# Substitutions in a minibinder against an RXLR effector WY domain

The target is a WY-domain-containing RXLR effector protein from the plant-pathogenic Peronosporaceae, and the sequence may cover just one domain of it.

Target sequence: MAKPMKFANEGVPKNWQGKDWQTFKWAMMNVFKENDLKDIAVGDMTEAMLASASNEAKEKFKKCRIKIMRMIGTSVPPEVLQQIRDKETGSEMWAELCSLYEGKQSEAIKAYTTRRLETEL

Starting minibinder, 87 residues: QPLTEAEQYLEEFREALEEYGLPESLVDEVEAPYEAAQEAERRYREVQESGSDEERKAAANDFDDAADDFLDKMFLVPLKALRERDQ

Structure prediction before any mutation:
């Protein structure tokens, strides 16, 4: 049976195992862009910026924040979700996820750079 | 009458509640968006056979909106319960 068109998963990665963060980030960022969610997801558009916007724009923003949260929550494994599900918004969940995985990458780069400097002396 | 897509997703929702150890009564909290998605799907199917292009477009948009609302609630209701349990 073909997948129902209206309940499609919006193209988010499924069954990501917490490996190859950069490929997962790239895929998720493309999904956000395709759905006009990128600026909200990365925090470039905030609720405060819409203080004088129409009620329709404010309600759309709230729906977008929920959709981002759902897209993240359904794409990550349960143990990753447990680490980020205490955040109240999708953009906060995304920032926390980026911090977790880019912090690990940063520590590896730092260790490599230190070793290289020691060798060059 | 064939099962709606919303009906199939509700069954998956019940299974997810069990997997997370959450009460089955949380189904009550998604009942309204479920019923709205179910009705929008039936109307969408109906207008495909006999509707005008304008009616088909309107029904497709209504179904998209109702489905998004139902999917959001199916995610947010368990998430809220898990957050409360985490405290």
């Amino acid at each position: 049976m073909a997948k129902p068109m209206k309940f499609a998963n919006e193209g988010v990665p499924k069954n990501w195992q917490g490996k190859d963060w950069q490929t997962f980030k790239w895929a998720m960022m493309n999904v956000f862009k395709e759905n006009d969610l990128k600026d909200i997801a990365v925090g470039d558009m905030t609720e405060a910026m819409l203080a004088s916007a129409s009620n329709e724009a404010k309600e759309k923003f709230k729906k977008c924040r929920i959709k981002i949260m759902r897209m993240i929550g359904t794409s990550v494994p349960p143990e990753v979700l447990q680490q980020i599900r205490d955040k109240e918004t999708g953009s906060e969940m995304w920032a926390e996820l980026c911090s977790l995985y880019e912090g690990k990458q940063s520590e590896a780069i730092k260790a490599y750079t230190t070793r290289r400097l020691e060798t060059e002396l | 009458q064939p099962l709606t897509e919303a009906e199939q997703y509700l069954e998956e929702f019940r299974e997810a509640l069990e997997e997370y150890g959450l009460p089955e009564s949380l189904v009550d909290e998604v009942e309204a968006p479920y019923e709205a998605a179910q009705e929008a799907e039936r109307r969408y199917r109906e207008v495909q056979e006999s509707g005008s292009d304008e009616e088909r477009k309107a029904a497709a948009n209504d179904f998209d909106d109702a489905a998004d609302d139902f999917l959001d609630k199916m995610f947010l209701v368990p998430l809220k319960a898990l957050r409360e349990r985490d405290q």

All structures and outcomes here are computed rather than measured, so every effect on binding is a prediction.

## The site

The helical binder starts out meeting the target mainly through helix 3. Target F7, in a loop near the N-terminus, lies among binder residues that include Y9, F63, F70 and L71. Along a target helix, binder F75 rests against M69, R70 and G73, binder L76 touches I66, and binder D72 forms salt bridges with K63 and R70. Farther along, binder L82, R83 and D86 meet the loop carrying target R85 and K87.

Each candidate is built on the incumbent, the best design so far, and compared with it.

## Candidate 1: F to Y at position 75

F to Y at position 75, applied to the starting design, yields a predicted looser binder. The phenyl ring lies against target M69, R70 and G73, whereas the tyrosine variant has no reliably modelled pose. Glycine lets a ring approach the target helix closely, so an added hydroxyl may lack either room or a hydrogen-bond partner. The starting design remains the incumbent.

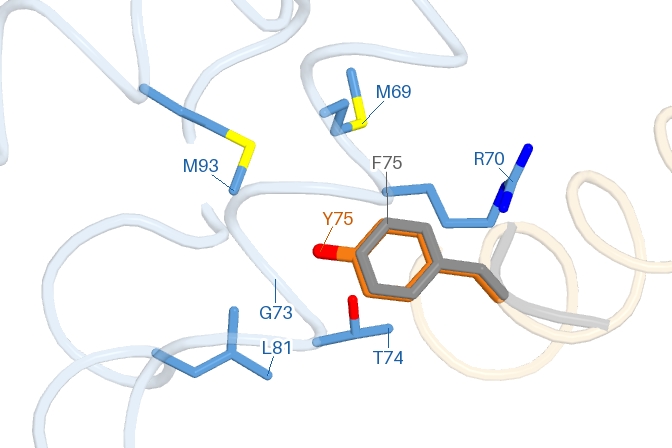
F to Y at position 75, with the old side chain in gray, the new one in orange, and target residues including M69, R70 and G73 in blue. In every panel, a dashed line is a polar contact in that particular model; only those that persist from model to model count as bonds in the text.

## Candidate 2: M to A at position 74

The variant with M to A at position 74 is expected to bind more avidly than the incumbent. M74, in helix 3, has no consistent target contact, but alanine sits against target F7. The pose also shifts: binder E12 reaches target K6, binder Y20 meets target P78, and binder D68 forms a salt bridge with target R70. Removing the long side chain plausibly lets F7 settle against the helix and the binder reseat around it. A74 is carried forward.

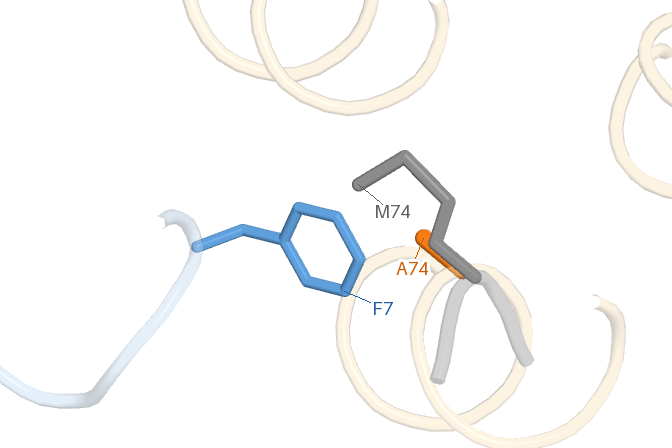
M to A at position 74, beside target F7.

## Candidate 3: Y to F at position 20

A substitution is made in helix 1: Y to F at position 20. The computed outcome for binding is essentially no change. Tyrosine touches target M5 and P78, and phenylalanine keeps the proline contact alone. The hydroxyl therefore seems to contribute little. The incumbent keeps Y20.

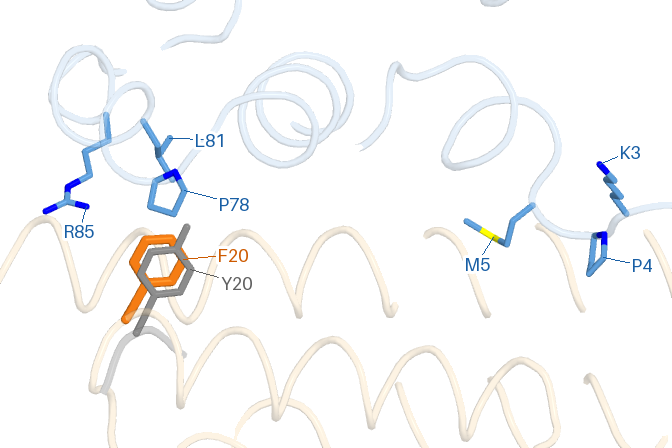
Y to F at position 20, with target M5, P78 and L81.

## Candidate 4: E to Q at position 19, L to I at position 82

For E to Q at position 19 with L to I at position 82, the prediction reads: probably a worse binder. In helix 1, E19 rests against target K3, while Q19 only grazes target P78, and neighbouring binder Y20 loses its contact with that proline. In helix 3, isoleucine touches target R85 as leucine does. The lost Y20 packing may explain the decline, but neither substitution is tested alone. The pair is dropped.

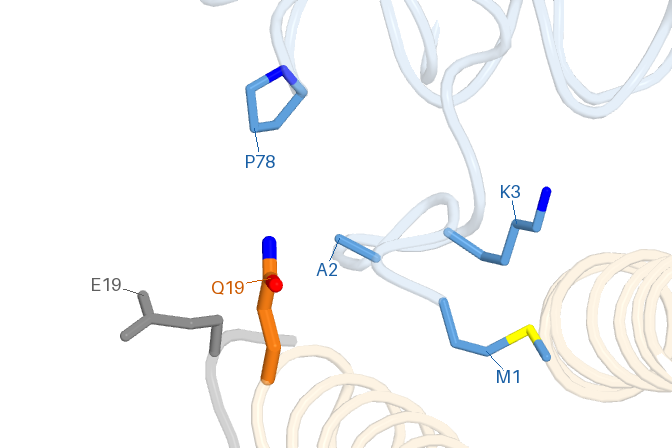
E to Q at position 19, with target K3 and P78.

## Candidate 5: E to L at position 19, F to R at position 75

E to L at position 19 and F to R at position 75, applied together, yield a far looser binder in the model. The incumbent's E19 touches target K3, and its F75 is surrounded by target M5, F7, M69, R70 and G73. The variant cannot be placed with confidence. Arginine would bring positive charge into a largely nonpolar patch beside target R70, a likely liability, though L19 may share the blame. Neither is kept.

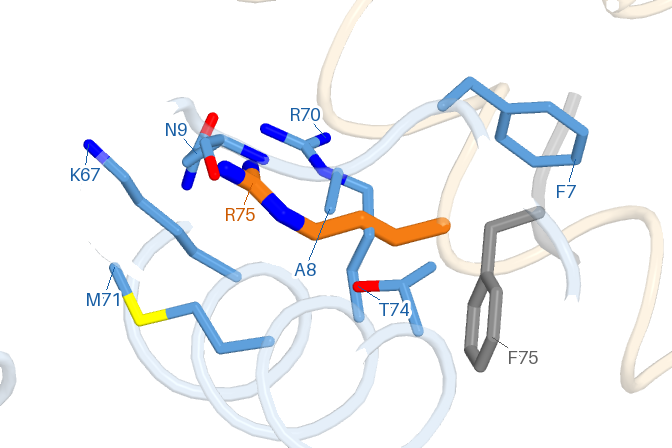
F to R at position 75, overlaid on the incumbent's pose near target F7, K67, R70 and T74.

## Candidate 6: L to K at position 82

The variant with L to K at position 82 is predicted to bind much less avidly than the incumbent. Leucine leans on target R85, whose side chain offers a nonpolar stem as well as a charged tip. With lysine, no dependable pose emerges. Repulsion between the positive charges is possible, as is simple loss of leucine's fit. L82 stays.

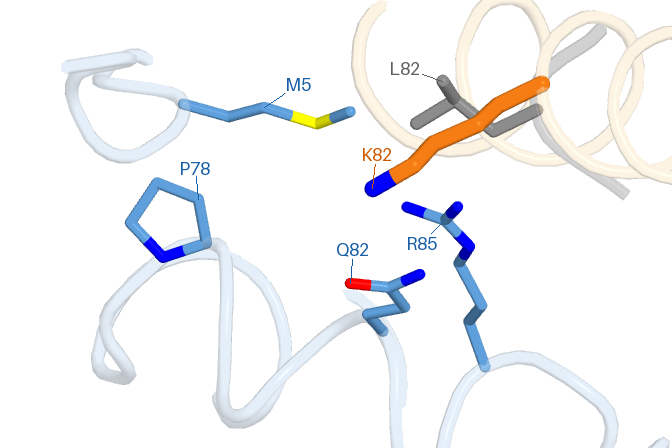
L to K at position 82, overlaid on the incumbent's pose near target M5, P78, Q82 and R85.

## Candidate 7: L to Q at position 82

A substitution is made at the same site: L to Q at position 82. The predicted outcome is a steep decline. Leucine's packing against target R85 again gives way to an uncertain pose. Glutamine is uncharged, so repulsion cannot account for both results, and the loss of nonpolar surface is a more likely common cause. The incumbent stands.

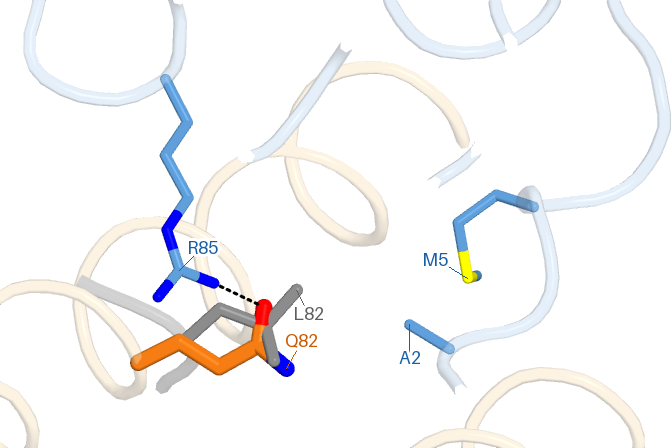
L to Q at position 82, with target A2, M5 and R85.

## Candidate 8: L to F at position 82

For L to F at position 82, the computed verdict is probably a much worse binder. The model finds no convincing arrangement to replace leucine's contact with target R85. Hydrophobicity alone seems insufficient, since the larger, rigid ring fares poorly too. Together with the other variants here, this suggests a preference for leucine's size and shape. L82 is retained.

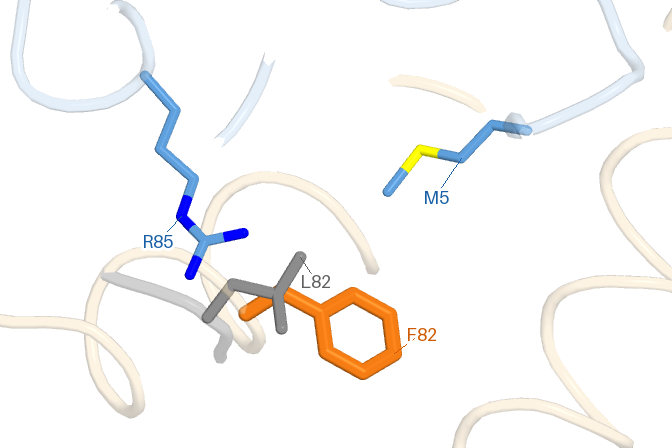
L to F at position 82, overlaid on the incumbent's pose beside target M5 and R85.

## Candidate 9: L to W at position 76

L to W at position 76, applied to the incumbent, is predicted to yield a far looser binder. L76 in helix 3 makes an aliphatic contact with target I66, and the tryptophan variant has no trustworthy placement. The bulky indole probably cannot fit where the two helices meet. The substitution is discarded.

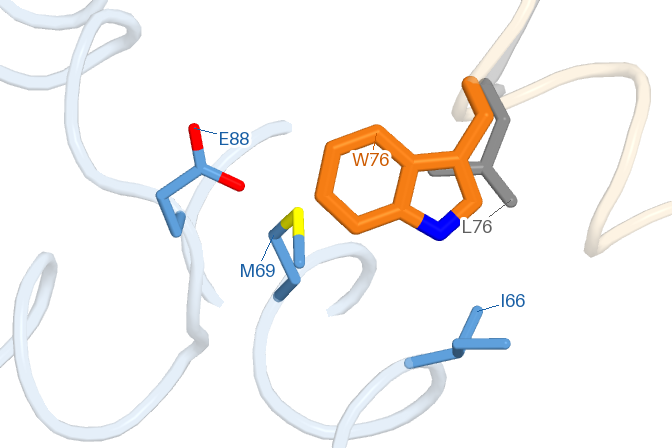
L to W at position 76, overlaid on the incumbent's pose near target I66, M69 and E88.

## Candidate 10: D to Q at position 68, F to Y at position 75

The variant with D to Q at position 68 and F to Y at position 75 is expected to bind far less avidly than the incumbent. Its pose is unresolved. Glutamine removes the charge that pairs binder D68 with target R70, while tyrosine alters the ring lying against that same arginine and its nonpolar neighbours. Tyrosine is already unfavourable in candidate 1, but on a different background, so the cost cannot be apportioned. Both are dropped.

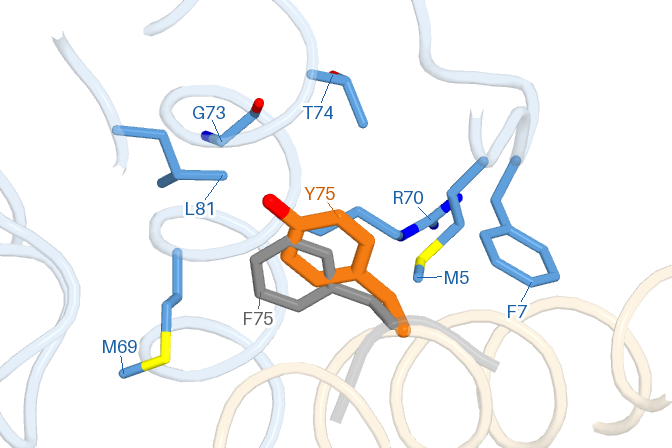
F to Y at position 75, among target M5, F7, M69, R70 and G73.

## Candidate 11: P to L at position 78

A substitution is made in the binder's helix 3: P to L at position 78. The predicted outcome is a large improvement. Both side chains only brush target M5, so the contacts do not explain the gain. Proline lacks the amide hydrogen needed for regular helical hydrogen bonding, and leucine may steady the stretch that presents binder F75, L76 and L82. L78 joins A74 in the incumbent.

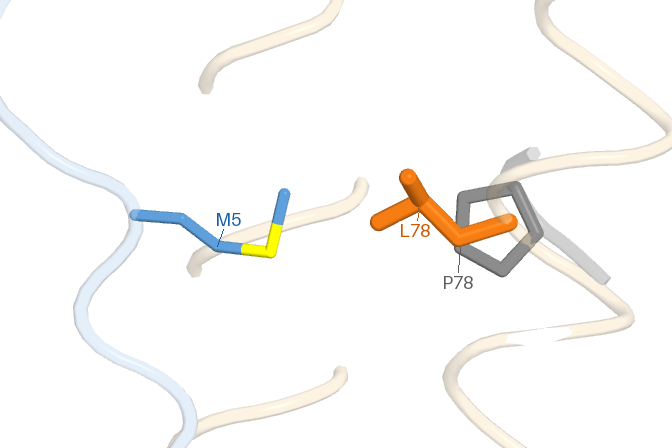
P to L at binder position 78, beside target M5.

## Candidate 12: D to F at position 72

For D to F at position 72, the prediction reads: probably a far worse binder. D72, in helix 3, touches target I66 and forms a salt bridge with target R70. The variant has no well-defined docking. A large neutral ring gives up the charge pairing and likely suits this basic patch poorly. D72 stays.

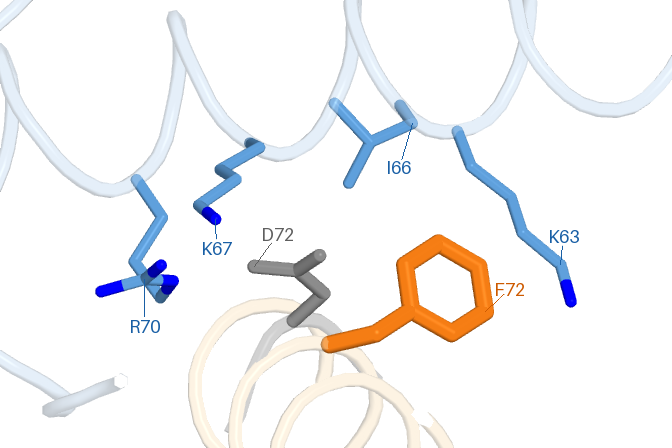
D to F at position 72, with target K63, I66, K67 and R70.

## Candidate 13: Y to M at position 20, R to E at position 83

Y to M at position 20 and R to E at position 83 yield a binder predicted to be roughly equivalent to the incumbent. Methionine keeps the contact with target P78 but loses target M5. R83, late in helix 3, hydrogen-bonds to the backbone of target R85 and K87, while glutamate merely skims R85. Elsewhere, binder L78 settles against target M5, and binder D69 loses its salt bridge with target K63. The effects may be small or may cancel. The incumbent is unchanged.

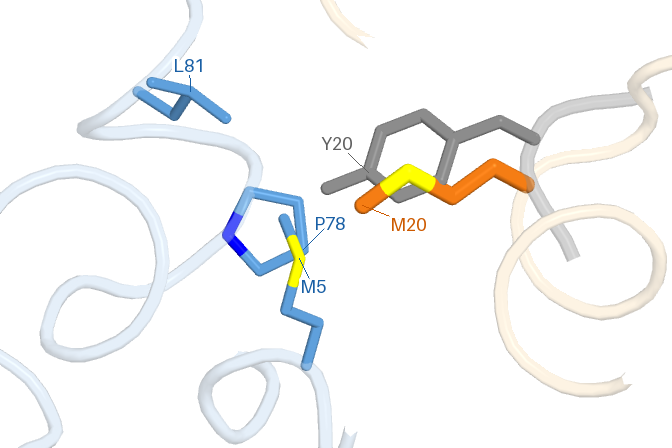
Y to M at position 20, with target M5, P78 and L81.

## Candidate 14: E to Q at position 19, D to E at position 68

The variant with E to Q at position 19 and D to E at position 68 is predicted to bind more avidly than the incumbent. E19 has no persistent contact in this background, whereas Q19 hydrogen-bonds to the backbone of target K3. Its amide can donate a hydrogen bond, which a carboxylate cannot. E68 keeps aspartate's salt bridges with target K67 and R70, and its longer chain also lies against K67.

Binder A16 and L78 gain packing with target M5, while the bridge from binder D69 to target K63 disappears. Either substitution could be responsible for the gain, and both are carried forward.

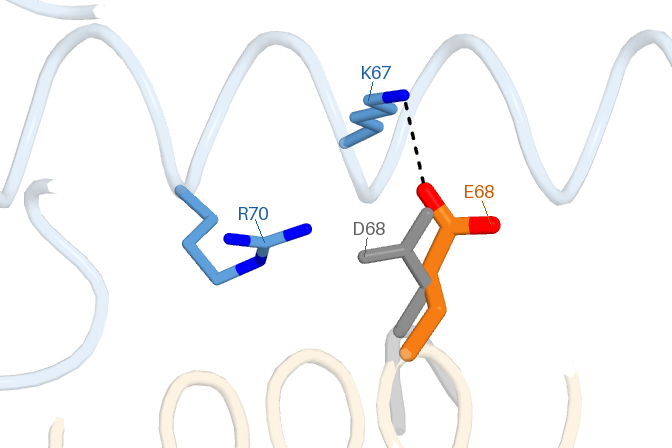
D to E at position 68, with target K67 and R70.

## Candidate 15: E to A at position 31, E to D at position 68

Two substitutions are made: E to A at position 31 and E to D at position 68. The computed outcome is no appreciable change. Position 31, in helix 2, has no lasting target contact with either residue. D68 gives up the packing against target K67 but keeps both salt bridges. This suggests that charge matters more than length here, and hints that Q19 contributes to the preceding gain, although A31 prevents a clean comparison. The incumbent keeps E31 and E68.

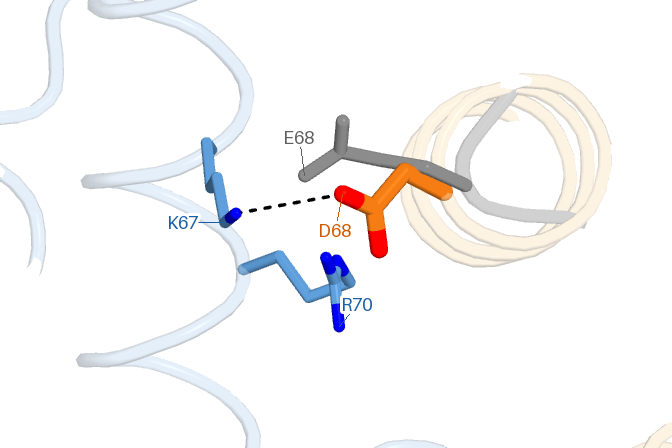
E to D at position 68, with target K67 and R70.

## Candidate 16: R to I at position 83

For R to I at position 83, the modelled verdict is probably a worse binder. Hydrogen bonds to the backbone of target R85 and K87 give way to packing against R85, and binder E12 gains a hydrogen bond to the backbone of target A8. Candidate 13 loses the same arginine bonds with no net penalty, so their loss is an incomplete explanation. A branched, nonpolar side chain may suit this polar edge less well than a flexible, charged one. R83 stays.

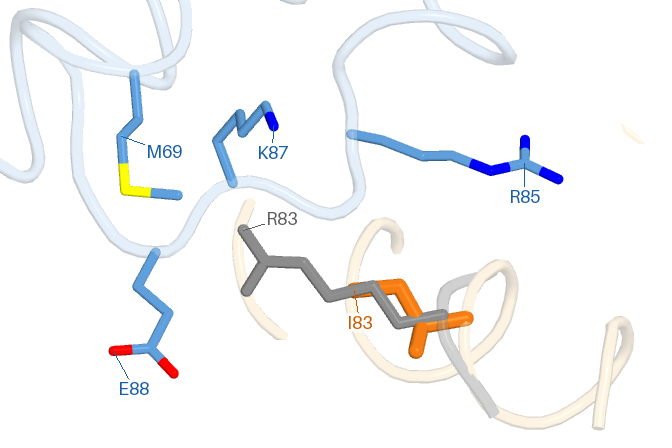
R to I at position 83, with target M69, R85, K87 and E88.

## The resulting design

Candidate 14 is the best overall and is predicted to bind far better than the start, with a confidently modelled interface. It carries E to Q at position 19, D to E at position 68, M to A at position 74 and P to L at position 78.

Final sequence: QPLTEAEQYLEEFREALEQYGLPESLVDEVEAPYEAAQEAERRYREVQESGSDEERKAAANDFDDAAEDFLDKAFLVLLKALRERDQ

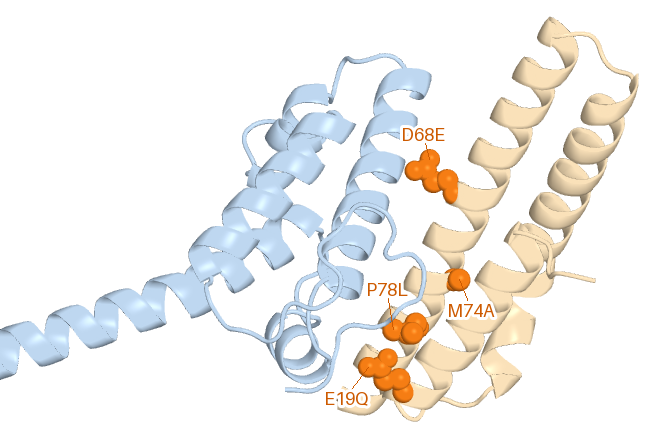
The whole final complex, with the target in pale blue, the binder in pale orange, and side chains that differ from the start as orange spheres.

## What this target wants from a binder

The predictions favour a helix 3 with closely fitted nonpolar side chains: a small alanine at 74 against target F7, phenylalanine at 75 over target M69, R70 and G73, and leucines at 76 and 82 against target I66 and R85, respectively. Leucine is strongly preferred to proline at binder position 78, possibly because it supports the helix.

Around this core, they favour acidic residues facing the target's basic helix, with aspartate at 72 for R70 and either acid at 68 for K67 and R70. Arginine at 83 reaches the target's loop backbone, though glutamate is tolerated alongside M20. In helix 1, position 20 accepts several largely nonpolar side chains against target P78. Glutamine at 19 can reach the backbone of target K3, but its value may depend on the surrounding design.

The predictions disfavour tyrosine and probably arginine at 75, bulky aromatics at 72, 76 and 82, polar residues at 82, and isoleucine at 83.